# Fitting a minibinder to a bacterial polyketide cyclase family protein

How can a small helical protein cover a surface that is both oily and charged? The target, a Kytococcus protein annotated as polyketide cyclase/dehydrase and lipid transport, posed that problem with a helical stretch of methionines, valines and arginines beside a loop bearing a tryptophan. Every structure and outcome here was predicted by computer, and none was measured.

Target sequence: MRLSESVTVHAPLHEVFERLRELDQAQQHVQGIESIEVLHGPARMEVGTRWRETRRMWGQDATEEMEVVELVEGSHYVTEAVHEGMRYTSGFRVTPVGTGRGEATRVTMDFAAEALTRRSRVAAAMMRPMARVVAKECRKDLLDVKASFEG

Starting binder: DVFVDRVVDFVRFVIESGDEILYRDFVEGARELVEMLRDLGDREAERLARRAVRIVLELGRASRRGASRSELERLLRRLRRALERIADRYANQ

The two are predicted to dock like this:
Amino acid sequence: MRLSESVTVHAPLHEVFERLRELDQAQQHVQGIESIEVLHGPARMEVGTRWRETRRMWGQDATEEMEVVELVEGSHYVTEAVHEGMRYTSGFRVTPVGTGRGEATRVTMDFAAEALTRRSRVAAAMMRPMARVVAKECRKDLLDVKASFEG
Amino acid sequence: DVFVDRVVDFVRFVIESGDEILYRDFVEGARELVEMLRDLGDREAERLARRAVRIVLELGRASRRGASRSELERLLRRLRRALERIADRYANQ
């Protein structure tokens, strides 16, 4: 499963990327996040930063451990979670919008889930209908980030 | 089984929401499960998945006609049982 969601944020690219990079900012602004517990490394993400993130999903807590596996300043980062034979990959990319102004930034969130085993392939097929809900959560997260700049 | 619990809870959410787009997406996903298990050559799992599809279709019809919570929960328990039997076949790989 792969999905991608985008919004335009009316703020300079560097400011947008730095806010996305900071776990304390994510917890403050992203309403879908119930809690974040940093497990390793700094809360301002670097490769190797790890945290436990809890979200409320249709009346249940969903907790995942995430790790930054790639980060390019002013461009993007990639996180990974491995759970029960599934590898989840997510991340944000920032690109400029318009010419010569630098006042708007396109933020794209990418998400992918890959089955690592036959059991997880069967499980992934049973959970395929959840992809639409995941996409809505991703878009909601992006809108929260946008609102943190634009009010 | 954690995955079966999540699927059944999601189906309950979809049925209770009345969201026809989510319901249609779920039916399509359940049919894809049948095809995947057929391609794996697991005839018993394929049979169980076809039963699961029939139960999901029945859930949709019952919901549209205003069936009681008791009837809907009975259908959800039948769905859970079918999915648990599929999952059990792959529990240890």
């Amino acid at each position: 499963m792969r999905l991608s969601e985008s919004v335009t944020v009316h703020a300079p690219l560097h400011e947008v990327f730095e806010r996305l990079r900071e776990l304390d900012q994510a917890q403050q602004h992203v309403q879908g996040i119930e809690s974040i517990e940093v497990l390793h490394g700094p809360a301002r993400m670097e490769v190797g930063t790890r945290w436990r993130e809890t979200r409320r999903m249709w009346g249940q807590d969903a907790t995942e451990e995430m790790e930054v596996v790639e980060l390019v300043e002013g461009s993007h980062y990639v996180t990974e979670a491995v759970h029960e034979g599934m590898r989840y990959t997510s991340g944000f990319r920032v690109t400029p919008v318009g010419t010569g102004r630098g006042e708007a930034t396109r933020v794209t969130m990418d998400f992918a889930a890959e089955a690592l085993t036959r059991r997880s392939r069967v499980a992934a097929a049973m959970m395929r209908p959840m992809a639409r809900v995941v996409a809505k959560e991703c878009r909601k997260d992006l809108l929260d980030v946008k609102a943190s700049f634009e009010g | 089984d954690v995955f079966v619990d999540r699927v059944v809870d999601f189906v309950r959410f979809v049925i209770e929401s009345g969201d026809e787009i989510l319901y249609r997406d779920f039916v399509e996903g359940a049919r894809e499960l049948v095809e995947m298990l057929r391609d794996l050559g697991d005839r018993e799992a394929e049979r169980l998945a076809r039963r699961a599809v029939r139960i999901v279709l029945e859930l949709g019809r019952a919901s549209r006609r205003g069936a009681s919570r008791s009837e809907l929960e009975r259908l959800l328990r039948r769905l859970r049982r079918a999915l648990e039997r599929i999952a059990d076949r792959y529990a240890n790989q």

## 1. Binder positions 26 and 86

With tyrosine in place of Phe26 and valine in place of Ile86, predicted binding stayed put. Either ring lay against target Pro129, and either residue at 86 only grazed target Val122. Neither replacement was kept.

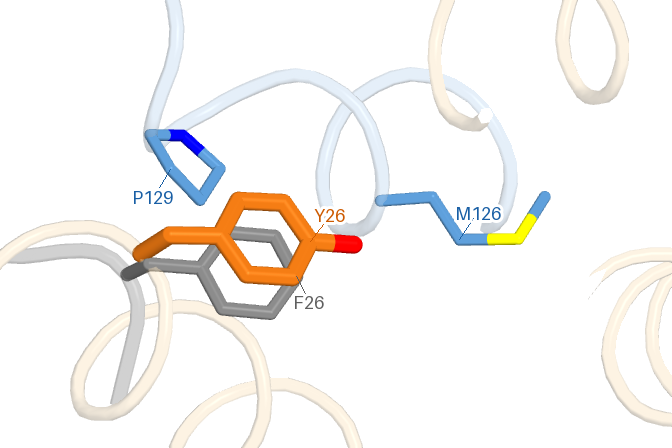
Tyrosine in place of Phe26 near target Met126 and Pro129, with the old side chain gray, the new one orange and target residues blue. The close-ups each come from a single predicted structure, whose polar contacts are dashed; only those that persist from model to model count as bonds in the text.

## 2. Binder position 32

For the variant with serine in place of Glu32, predicted binding improved. Glutamate had rested against target Arg128 and formed a salt bridge with it, whereas serine made a hydrogen bond. The contacts do not explain the gain, but this variant became the best design so far.

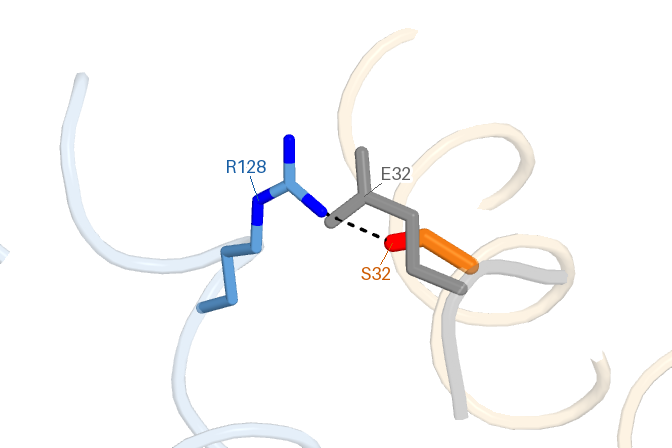
Serine in place of Glu32, with target Arg128.

## 3. Binder position 9

Modelling placed glutamate in place of Asp9 level with the best design so far. The longer side chain traded a hydrogen bond to target Gln60 for simple contact, apparently an even exchange. Asp9 stayed.

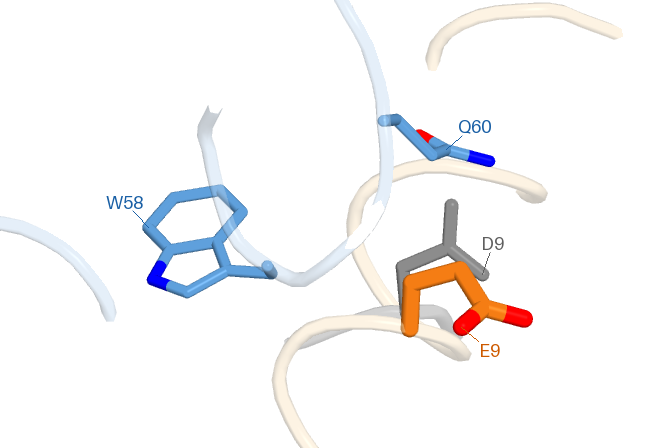
Glutamate in place of Asp9, with target Trp58 and Gln60.

## 4. Binder position 2

If tested, glutamate in place of Val2 would be expected to trail the best design so far. Valine had leaned on target Glu84, and the replacement brought two negative charges together, probably causing repulsion. Other contacts shifted too, including loss of the hydrogen bond from binder Asp9 to target Gln60. Val2 was retained.

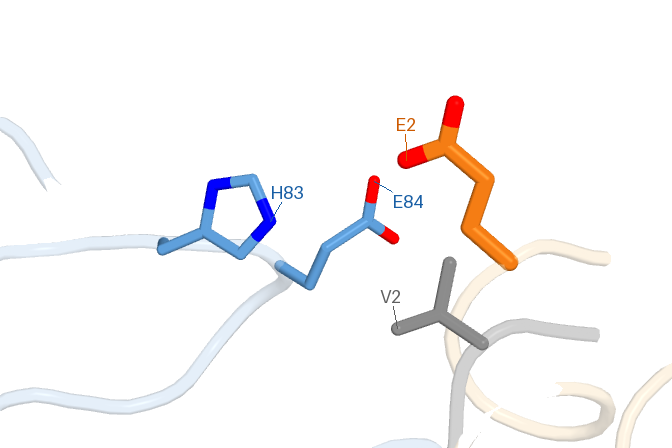
Glutamate in place of Val2, with target His83 and Glu84.

## 5. Binder position 29

With tryptophan in place of Gly29, predicted binding fell sharply. Glycine had just brushed target Pro129, while the variant could not be placed on the target with any confidence and was dropped. There was probably no room for so large a ring.

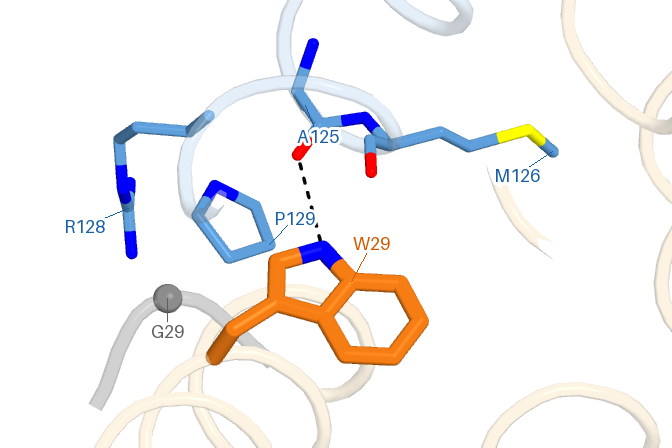
Tryptophan in place of Gly29, with target Ala125, Met126, Arg128 and Pro129.

## 6. Binder positions 86 and 87

For phenylalanine in place of Ile86 with valine in place of Ala87, predicted binding deteriorated. Isoleucine had skimmed target Val122, whereas phenylalanine pressed on it and on target Met126. Position 87 made no lasting contact either way. Meanwhile, binder Phe3 lost target Glu84, Met86 and Met127, so added bulk may have disturbed the fit elsewhere. The pair was discarded.

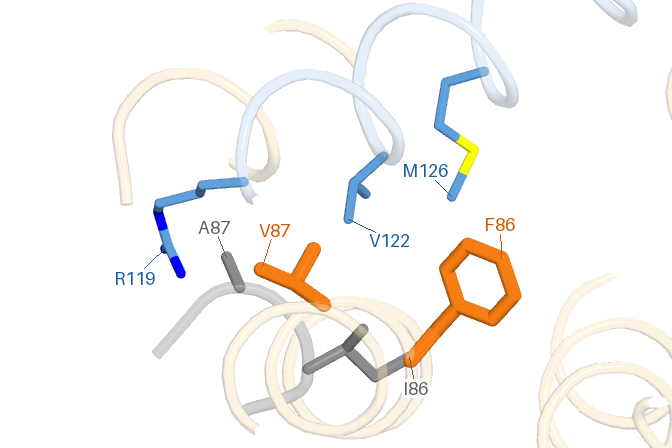
Phenylalanine in place of Ile86 and valine in place of Ala87, with target Arg119, Val122 and Met126.

## 7. Binder positions 13 and 40

Modelling put arginine in place of Phe13, together with tryptophan in place of Leu40, far above the best design so far. Phenylalanine had rested on target Trp58. Arginine kept that contact, hydrogen-bonded to the same residue's backbone and reached target Gln60. Tryptophan lay against target Arg118 and Arg121, which leucine had hardly reached, and broad aromatic rings generally pair well with arginine. Binder Arg6 also gained a salt bridge to target Glu84. Both replacements were carried forward, their separate shares unknown.

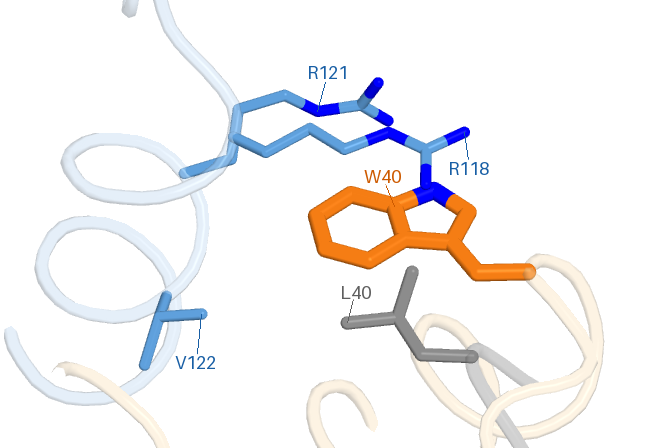
Tryptophan in place of Leu40, with target Arg118, Arg121 and Val122.

## 8. Binder positions 3, 26 and 52

A variant with leucine in place of Phe3, tryptophan in place of Phe26 and valine in place of Ala52 was predicted to come out ahead. Leucine kept target Arg119 and Ala123 but released Ser120. Tryptophan covered target Met126 and Pro129, as phenylalanine had, and valine reached Met126 where alanine had made no stable contact. Binder Val14 also met target Pro129. Fuller hydrophobic coverage may explain the gain, though no replacement was isolated. All three were kept.

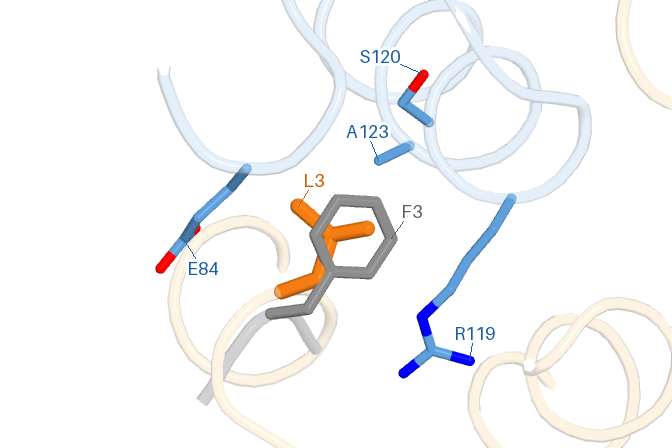
Leucine in place of Phe3, with target Glu84, Arg119, Ser120 and Ala123.

## 9. Binder position 29

With valine in place of Gly29, modelled binding went down. Glycine had lightly touched target Ala125 and Arg128. Valine pressed against target Met126, Arg128 and Pro129, but binder Val14 lost target Trp58 and Pro129. Together with the tryptophan variant, this suggested that bulk here hindered the helices' close approach. Gly29 stayed.

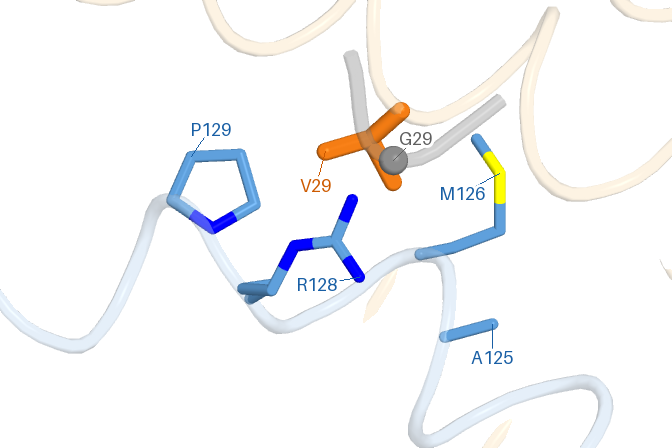
Valine in place of Gly29, with target Ala125, Met126, Arg128 and Pro129.

## 10. Binder positions 21 and 91

For tryptophan in place of Ile21 with threonine in place of Ala91, predicted binding persisted essentially unchanged. The larger ring met target Arg132 just as isoleucine had, and position 91 remained at the fringe of target Arg119. Neither was adopted.

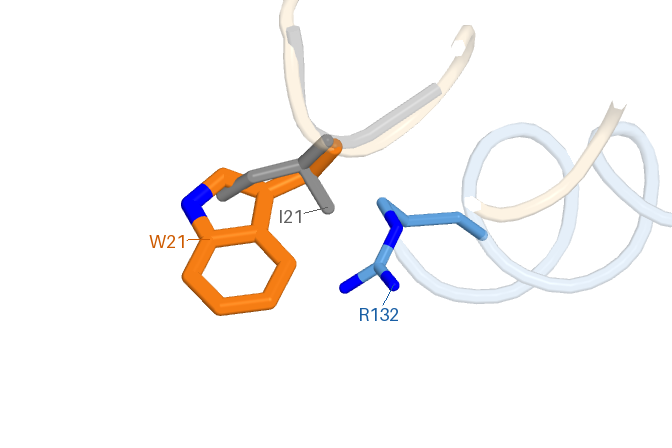
Tryptophan in place of Ile21, with target Arg132.

## 11. Binder positions 3, 6 and 13

Modelling placed phenylalanine in place of Leu3, glutamate in place of Arg6 and lysine in place of Arg13 level with the best design so far. Position 3 exchanged target Ala123 for Glu84 while keeping Arg119. Position 6 traded its salt bridge with target Glu84 for a hydrogen bond to His83. Lysine held target Trp58 and Gln60 but not Gly59. These exchanges may have balanced out, and none was kept.

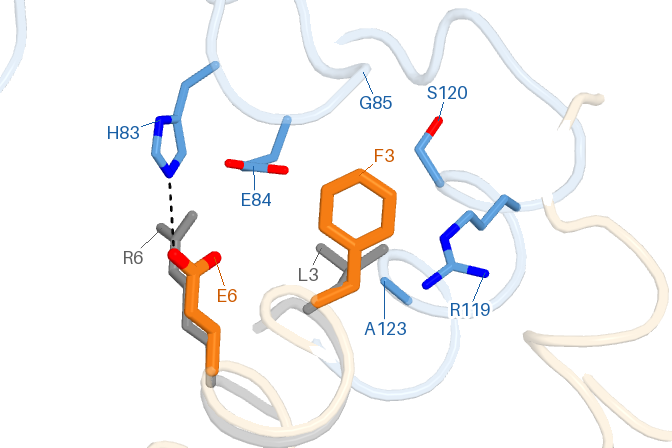
Phenylalanine in place of Leu3 and glutamate in place of Arg6, with target His83, Glu84, Arg119 and Ala123.

## 12. Binder positions 3, 7 and 22

Glycine in place of Leu3, isoleucine in place of Val7 and aspartate in place of Leu22 were together expected to finish far behind. Glycine gave up target Arg119 and scarcely reached Ala123, while isoleucine kept target Ala123 and Met126 but lost Met127. Leu22 had spanned target Trp58, Pro129, Arg132 and Val133, whereas aspartate offered only a salt bridge to Arg132. Lost hydrophobic contact was a likely cause, and the variant was set aside.

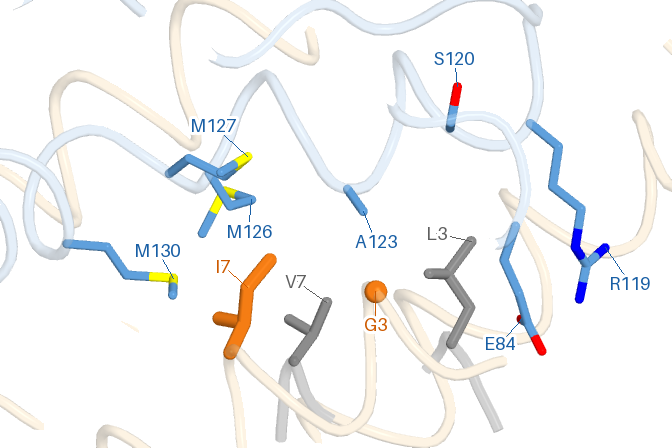
Isoleucine in place of Val7 and glycine in place of Leu3, with target Arg119, Ala123, Met126 and Met127.

## 13. Binder positions 22 and 79

With glutamate in place of Leu22 and lysine in place of Leu79, predicted binding dropped steeply. Of leucine's partners at 22, glutamate retained only target Arg132. Lysine lay against target Met126, which Leu79 had merely grazed. Both replacements brought charge to oily surroundings, so either could have been costly. Both leucines stayed.

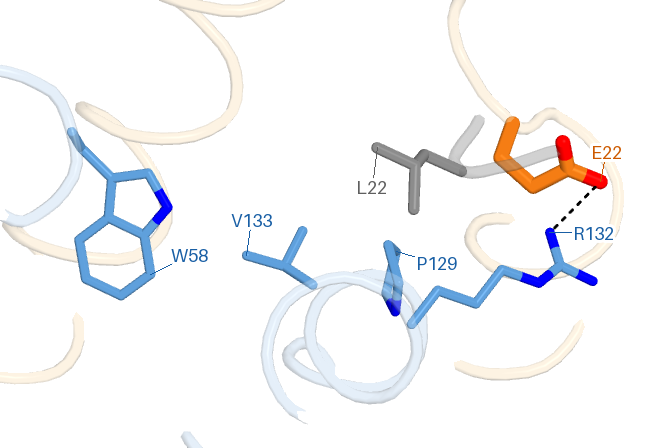
Glutamate in place of Leu22, with target Trp58, Pro129, Arg132 and Val133.

## 14. Binder positions 3, 22 and 36

For tyrosine in place of Leu3, aspartate in place of Leu22 and tryptophan in place of Met36, predicted binding deteriorated greatly. Tyrosine left target Arg119, reached Met86 and Met127, and hydrogen-bonded to Tyr88. Tryptophan swapped target Val122 for Arg118 while keeping Arg121. Aspartate again paired with target Arg132 but abandoned Trp58, Pro129 and Val133. The variant was dropped. Every variant lacking Leu22 had fared badly, implicating that position, although it never changed alone.

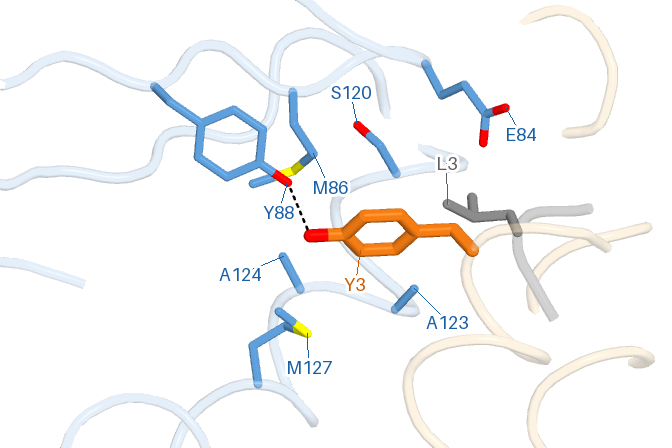
Tyrosine in place of Leu3, with target Met86, Tyr88, Ala123 and Met127.

## 15. Binder position 13

Modelling put lysine in place of Arg13, this time alone, level with the best design so far. Lysine lost target Gly59 but still lay along Trp58 and Gln60, hydrogen-bonding to the latter. Either long, flexible side chain seemed adequate, and Arg13 remained.

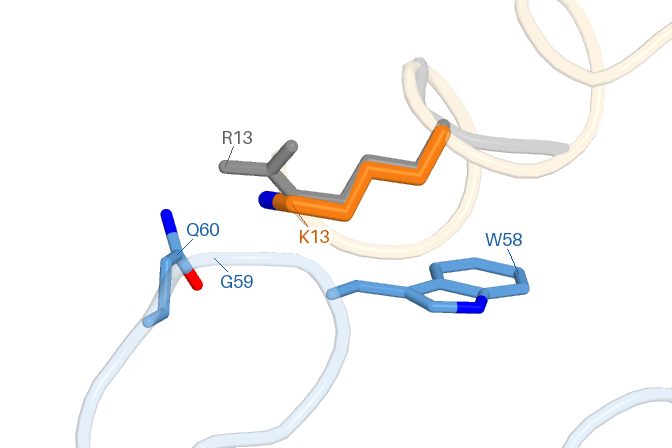
Lysine in place of Arg13, with target Trp58, Gly59 and Gln60.

## 16. Binder positions 13 and 21

If tested, glutamine in place of Arg13 with glutamate in place of Ile21 would be expected to match the best design so far. Glutamine kept only target Trp58, while glutamate preserved the contact with target Arg132 and added a salt bridge. Positive charge at 13 seemed dispensable, unless the new bridge offset its loss. Neither replacement was kept.

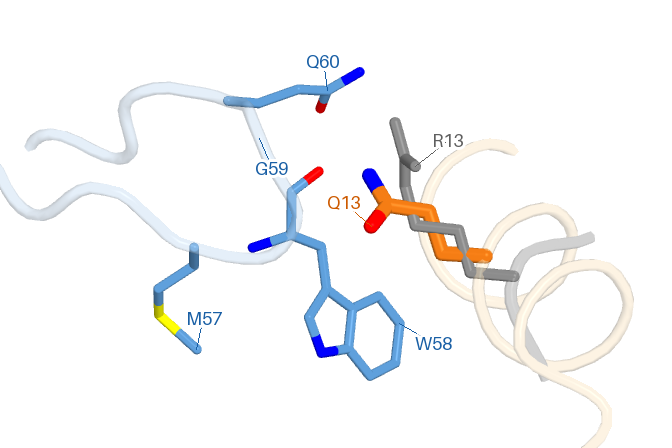
Glutamine in place of Arg13, with target Trp58, Gly59 and Gln60.

## The resulting design

The best design overall was variant 8, carrying Leu3, Arg13, Trp26, Ser32, Trp40 and Val52. It was predicted to bind far better than the starting binder, with a confidently modelled interface.

Final binder: DVLVDRVVDFVRRVIESGDEILYRDWVEGARSLVEMLRDWGDREAERLARRVVRIVLELGRASRRGASRSELERLLRRLRRALERIADRYANQ

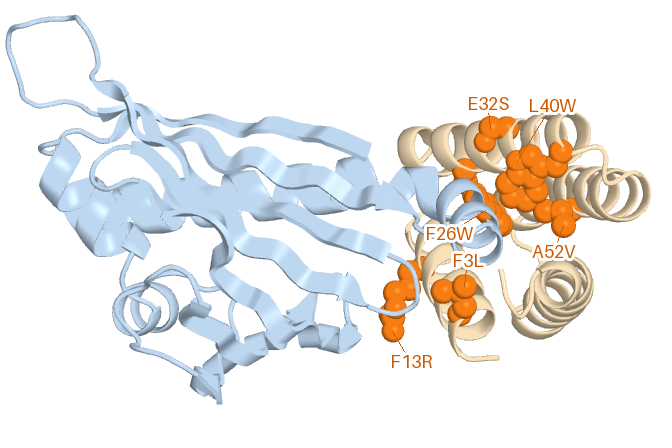
The final complex, with the target pale blue, the binder pale orange and side chains that differ from the start as orange spheres.

## What this target wants

The predictions favored a hydrophobic center. Binder Val7, Phe10, Trp26, Leu33, Val52 and Leu83 covered the target surface around Met126, Met127 and Pro129, while binder Val14 and Leu22 linked target Trp58 to Pro129.

At the rim, the favored design laid binder Trp40 against target Arg118 and Arg121, and a long polar residue at binder position 13 along target Trp58. Binder Asp1, Arg6, Asp25 and Glu28 formed salt bridges with target Arg119, Glu84, Arg132 and Arg128, respectively. Serine was preferred to glutamate at binder position 32, and positions 9 and 21 appeared tolerant.

The predictions argued against bulk at binder Gly29, negative charge at binder position 2 beside target Glu84 and, less conclusively, enlarging binder positions 86 and 87 together. They also favored keeping binder Leu22 hydrophobic, since no variant that traded it for an acid came close, even with a salt bridge to target Arg132.